Biochemist: Which surface of the target, a DinB-like domain-containing protein from Paenibacillus, does this 82-residue minibinder cover?

The target sequence is: MESSLIFDQLAFARKNTLRILEGLTESDATRIPENFRNHILWHAGHIYLVQERFAFMLHGFDAQLPESFMTLFAAGTTPLTWTETPPSMSEVIDRLGQQQQRIQTALADKFADKALSPYTTSSGFRLETIGEFLNFTLYHEGMHISTIKHYKMLLNL

The starting binder is: MPSPEEINQELAELAAELGDLEVAAYELFKKYAIKRGAATLKRLGLSSEYHFALAFEDFYDQFEEAIEDGNFAEALFAYFDQ

A model of the two together, with the target as the first chain:
């Protein structure tokens, strides 16, 4: 698969993420729907975190991932027990807006390179090259886009 | 150390209580890393909240399907014994 196609798909997914976040206030972004443990800011931060990990951190490259993002936005965390002040939604949106170009600039010629630590999911899905890690993030971001859309509906936003 | 069946049941119960599988799995990941003992904590570098969050993110990325399919304990032990 050509690297330009994957980068086009990453840009498409990110455009949709930014579109669904457009116009949300900081207050809207931090409302937790009834019976949920997370909010829109958490999901936006989580999209950013996973993309930084899969594009940079897991391959030994320099990531732009503040240490606090792990304790705020990593899997299993929840705003209900945060002990640090989160970044604003506008900061997360700025980071999301710059992330795709950073990935394309750094990795355009590395797509077929072996990942530093390849692994296989328990269902047998193999991630061996940097490109395969990036391709997986299309799936991951898509899941969180859908969740954010449902949160907006539940919160009448 | 409880049996794998007991740990998997504990996850199911906690996830139902909290309404969130990932949050429940993270709590049990921390609990059982600590229970496994100091040698495991040292080998995996689990010395701070940051390092627990980083390790769990890595664990969840590798084993999400197994966790969702009711094989959390098996995944957990495979990860701890790497």

Structural biologist: It covers a helical patch around target R53 and M70, the loop from A74 to T78, nearby R37, and the stretch from Y119 to S123. Binder helix 4 supplies most contacts, while helix 2 meets the loop. Every structure and binding verdict here comes from computation, and none is measured.

Biochemist: What does F to N at binder position 63 do?

Structural biologist: F63, in helix 4, only grazes target S122. The mutation is predicted to stabilize the complex, so this mutant becomes the current lead. N63 is just as peripheral, which suggests an indirect effect. Binder E22 now meets target A75. Binder D61 trades its contacts with target R53 and F54 for hydrogen bonds to Y119 and the S122 backbone, while binder Q62 loses its backbone bond to S122.

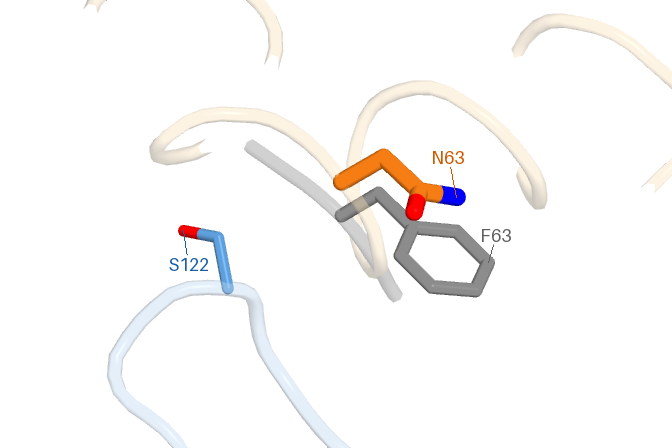
F to N at position 63 is shown with the old side chain gray, the new one orange and target S122 blue. Dashes in these pictures mark polar contacts in a single prediction; the text counts only contacts that most of the models share.

Biochemist: And F to M at position 80?

Structural biologist: F80, in helix 5, has no lasting contact with the target. The mutation is predicted to be neutral and is not kept. Methionine makes no steady contact either, which probably explains the indifference.

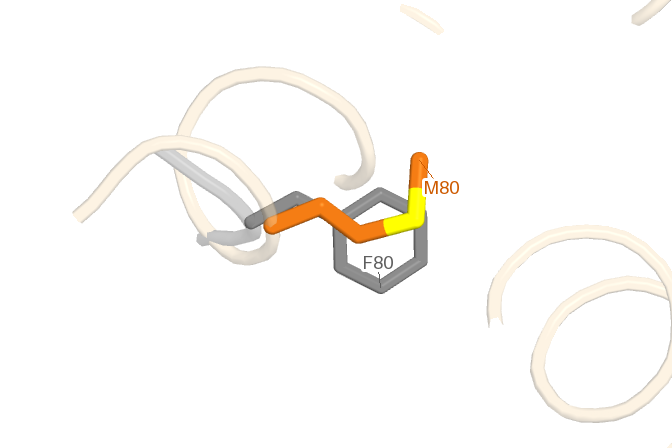
F to M at position 80 is shown with no target residue near enough to draw.

Biochemist: What about D to E at position 61?

Structural biologist: D61, in helix 4, lies against target Y119 and hydrogen-bonds to it, and its backbone pairs with that of S122. The modelled interaction is about unchanged, so the current lead stays. The longer glutamate touches target F54, Y119 and F136 but loses both hydrogen bonds, perhaps an even trade.

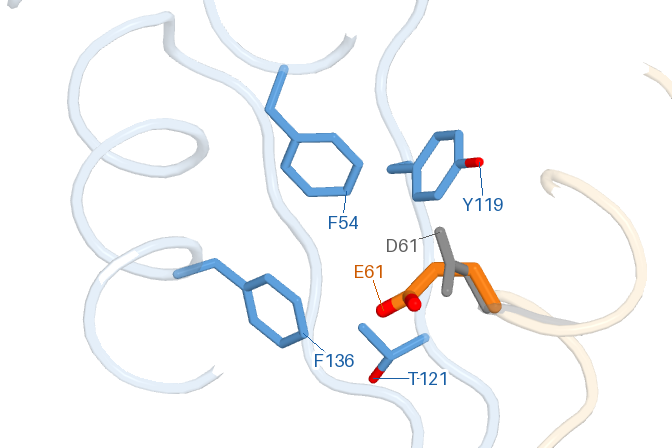
D to E at position 61 appears with target F54, Y119, T121 and F136.

Biochemist: Suppose a mutant combines E to D at position 22, V to K at position 23 and D to E at position 61.

Structural biologist: In helix 2, E22 touches target A75 and G76 and hydrogen-bonds to the G76 backbone, while V23 rests on target T78. D61 holds target Y119 and S122. The predicted loss is large, and the binder cannot be placed reliably. Since the mutation at 61 is neutral alone, the shorter acid or the new lysine may disturb the fit against the loop, but neither is isolated.

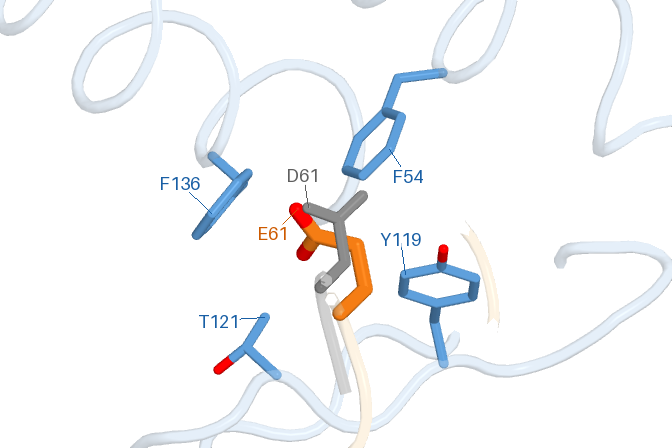
D to E at position 61 is shown near target F54, Y119 and F136, with the mutant overlaid on the earlier design's pose.

Biochemist: How does L to F at position 54 fare?

Structural biologist: Binder L54, in helix 4, leans on target M70. Phenylalanine is predicted to destabilize the complex greatly, and no convincing binding arrangement emerges. The rigid ring is probably too bulky for a spot that leucine fits.

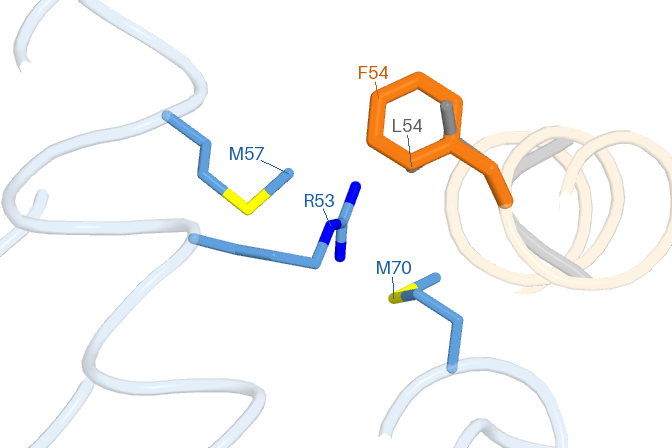
L to F at position 54 is drawn with target R53, M57 and M70.

Biochemist: What about V to I at position 23, D to E at position 61 and E to D at position 65 together?

Structural biologist: V23 touches target T78, D61 engages target Y119 and S122, and E65, further along helix 4, rests against S122. The modelled interaction gets stronger, and all three mutations enter the current lead.

I23 reaches target R37 as well as T78. E61 adds target F136 but loses the hydrogen bond to Y119. D65 hydrogen-bonds to target S123 and, through its backbone, to S122. Elsewhere, binder E57 picks up target L49, and binder D20 leaves R37. Fuller packing and the serine bonds may both help, though no single mutation can take the credit.

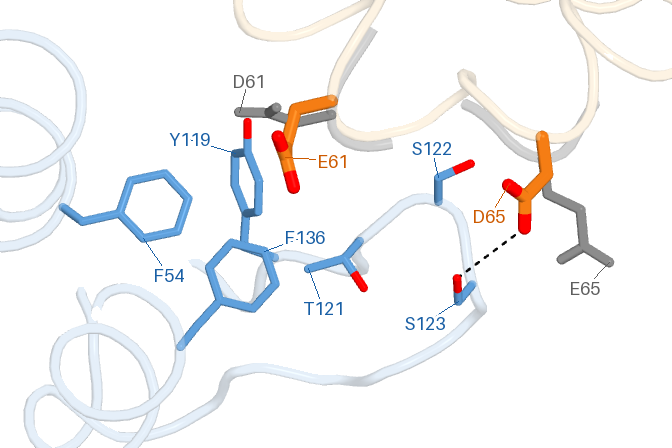
D to E at position 61 and E to D at position 65 appear with target Y119, S122, S123 and F136.

Biochemist: What happens with Y to Q at position 50?

Structural biologist: Y50, in helix 4, lies across target E67 and M70. The predicted effect is strongly negative. There is no trustworthy placement to inspect, but glutamine likely cannot replace the ring's broad contact with that helix.

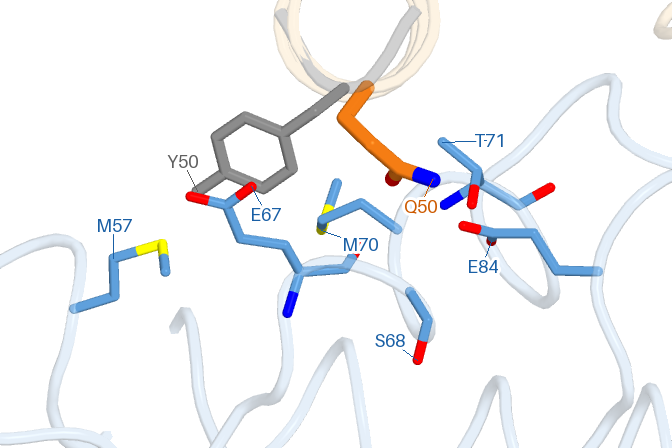
Y to Q at position 50 is overlaid on the earlier design's pose near target E67, M70 and T71.

Biochemist: And Q to N at position 62?

Structural biologist: Q62, in helix 4, sits against target Y119. Shortening it brings a large predicted loss. N62 still touches Y119, but its neighbours rearrange. Binder E61 gains a salt bridge to target R53 and a hydrogen bond to Y119 while leaving F136. Binder D58 loses its salt bridge to R53, and E57 loses target L49. These mixed changes do not clearly explain the size of the drop.

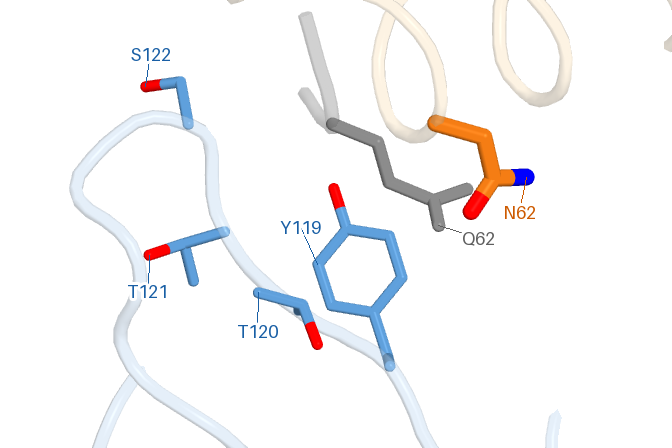
Q to N at position 62 is shown beside target Y119 through S122.

Biochemist: How about I to Y at position 23?

Structural biologist: I23 contacts target R37 and T78. With tyrosine the modelled interaction gets much weaker, and the binder's position becomes uncertain. This site seems to suit compact, branched side chains such as valine and isoleucine, which would also fit the result for the lysine-containing mutant.

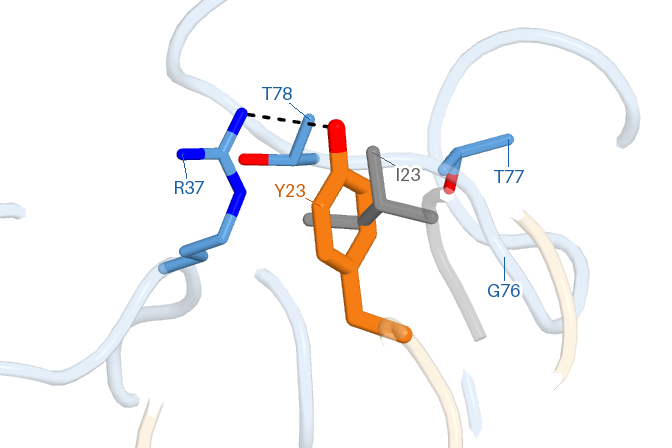
I to Y at position 23 is drawn with target R37, G76, T77 and T78.

Biochemist: What does Y to L at position 60 do?

Structural biologist: Y60, in helix 4, covers target A75. Leucine is predicted to be highly deleterious, leaving no dependable model of the complex. A branched side chain may be a poor substitute for a flat ring against this loop.

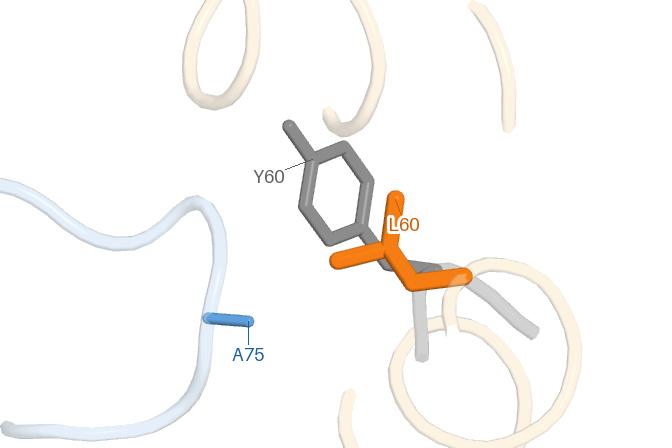
Y to L at position 60 appears beside target A75.

Biochemist: And Y to H at position 60?

Structural biologist: Starting from the same tyrosine on target A75, this is a predicted gain, and the mutant becomes the current lead. H60 keeps the A75 contact. Binder D20 regains target R37, and D65 adds packing and a hydrogen bond to the backbone of target S123. Meanwhile binder E22 leaves target A75 and G76, and E61 leaves F136. Taken with leucine, this suggests that a flat ring matters and a smaller one lets the helix settle better.

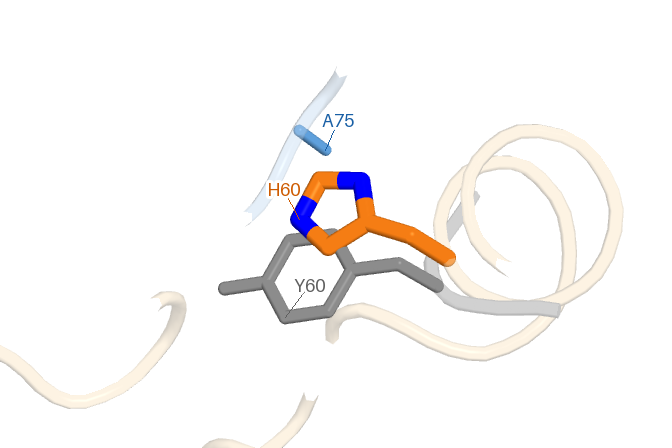
Y to H at position 60 appears beside target A75.

Biochemist: What about E to A at position 49?

Structural biologist: Binder E49, in helix 4, rests on target T71. The mutation is predicted to destabilize the complex substantially. Alanine hardly reaches T71, binder D20 loses target R37, and D65 loses its hydrogen bonds to target S123. The long side chain may brace this end of the helix and so help position the other.

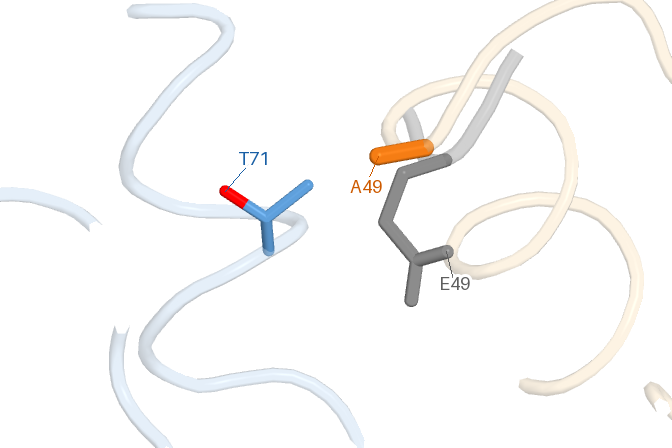
E to A at position 49 is shown with target T71.

Biochemist: How does D to I at position 58 fare?

Structural biologist: In the current lead, D58 on helix 4 hydrogen-bonds to target Y119. The predicted loss is large, with no well-defined docking. Isoleucine's side chain cannot make that bond and removes a negative charge near target R53, either of which could matter.

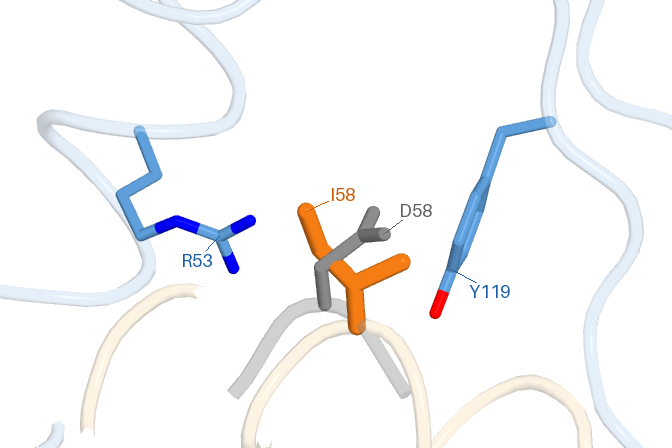
D to I at position 58 is drawn with target R53 and Y119.

Biochemist: And E to Q at position 61?

Structural biologist: E61 lies against target F54 and Y119, with a backbone hydrogen bond to the S122 backbone. The predicted effect is neutral, so glutamate stays. Glutamine preserves all those contacts, suggesting that the charge is dispensable here.

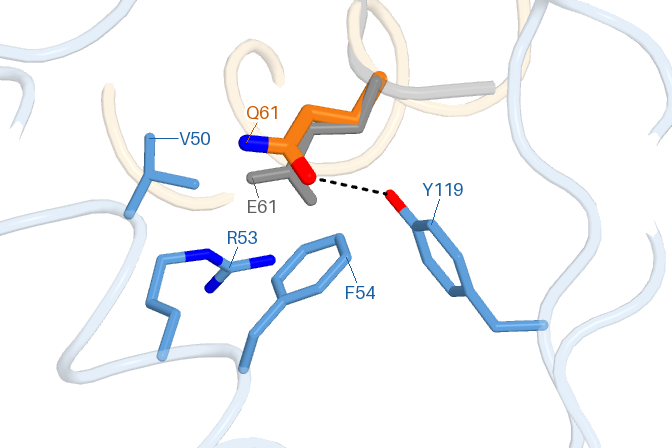
E to Q at position 61 appears with target V50, R53, F54 and Y119.

Biochemist: What happens with Q to F at position 62?

Structural biologist: Q62 still touches target Y119. The modelled interaction gets far weaker. F62 keeps that contact and adds a backbone bond to target S122, and binder E57 gains target A74. However, Y119 loses its hydrogen bond from binder D58 and its contact with E61, and binder D20 leaves target R37. The ring may disrupt the arrangement around Y119. Given the asparagine result, glutamine's particular size seems important.

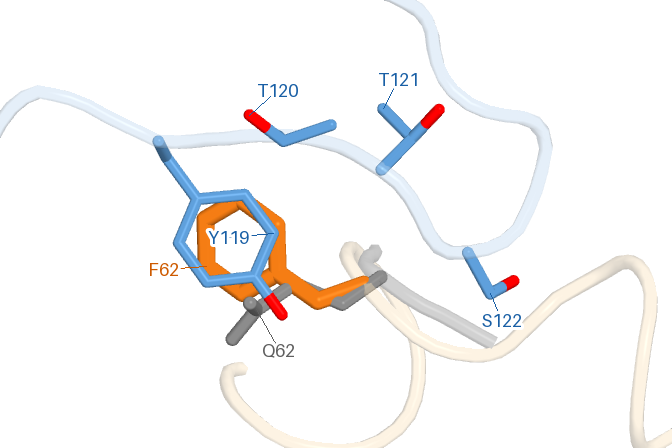
Q to F at position 62 is shown beside target Y119 through S122.

Biochemist: What about A to I at position 53?

Structural biologist: Binder A53, in helix 4, sits against target M70. Isoleucine is predicted to be strongly deleterious, and the binder finds no reliable placement. The helices probably approach too closely here to admit a larger side chain.

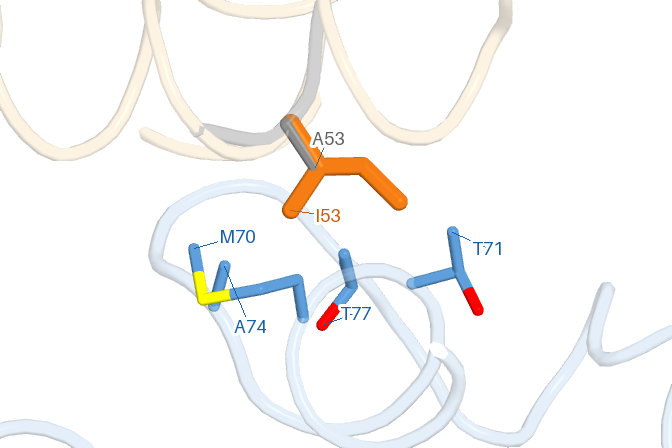
A to I at position 53 is overlaid on the earlier design's pose near target M70, T71, A74 and T77.

Biochemist: Which design ranks highest overall?

Structural biologist: The one carrying V to I at position 23, Y to H at position 60, D to E at position 61, F to N at position 63 and E to D at position 65. Its modelled interaction is much stronger than the starting binder's, and its interface is predicted with confidence.

Its sequence is: MPSPEEINQELAELAAELGDLEIAAYELFKKYAIKRGAATLKRLGLSSEYHFALAFEDFHEQNEDAIEDGNFAEALFAYFDQ

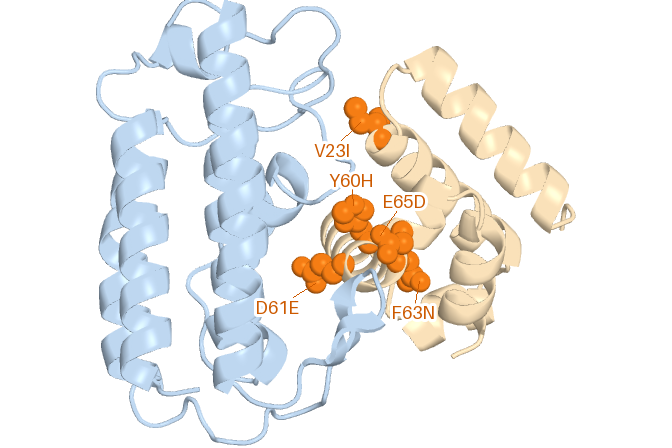
The whole final complex shows the target in pale blue and the binder in pale orange, with side chains that differ from the start as orange spheres.

Biochemist: So what does this target want from a binder?

Structural biologist: The predictions favor a closely fitted helix 4. Around target M70 and T71, that means binder E49 for reach, an aromatic Y50, a small A53 and an aliphatic L54. Against the target loops, they favor a flat ring at binder position 60, with histidine the best tried, and a compact branched residue at 23. Binder Y26, F56 and E57 also line this region, though no mutant tests them.

Along target Y119 to S123, they favor a hydrogen-bonding aspartate at binder position 58 and glutamine at 62, while 61 tolerates aspartate, glutamate or glutamine. Asparagine is preferred to phenylalanine at 63, and aspartate at 65 bonds to target S123, although its benefit appears only in combination. The predictions argue against extra bulk at 23, 53, 54 or 62, trimming 49 or 62, losing the rings at 50 or 60, and a hydrophobic replacement at 58.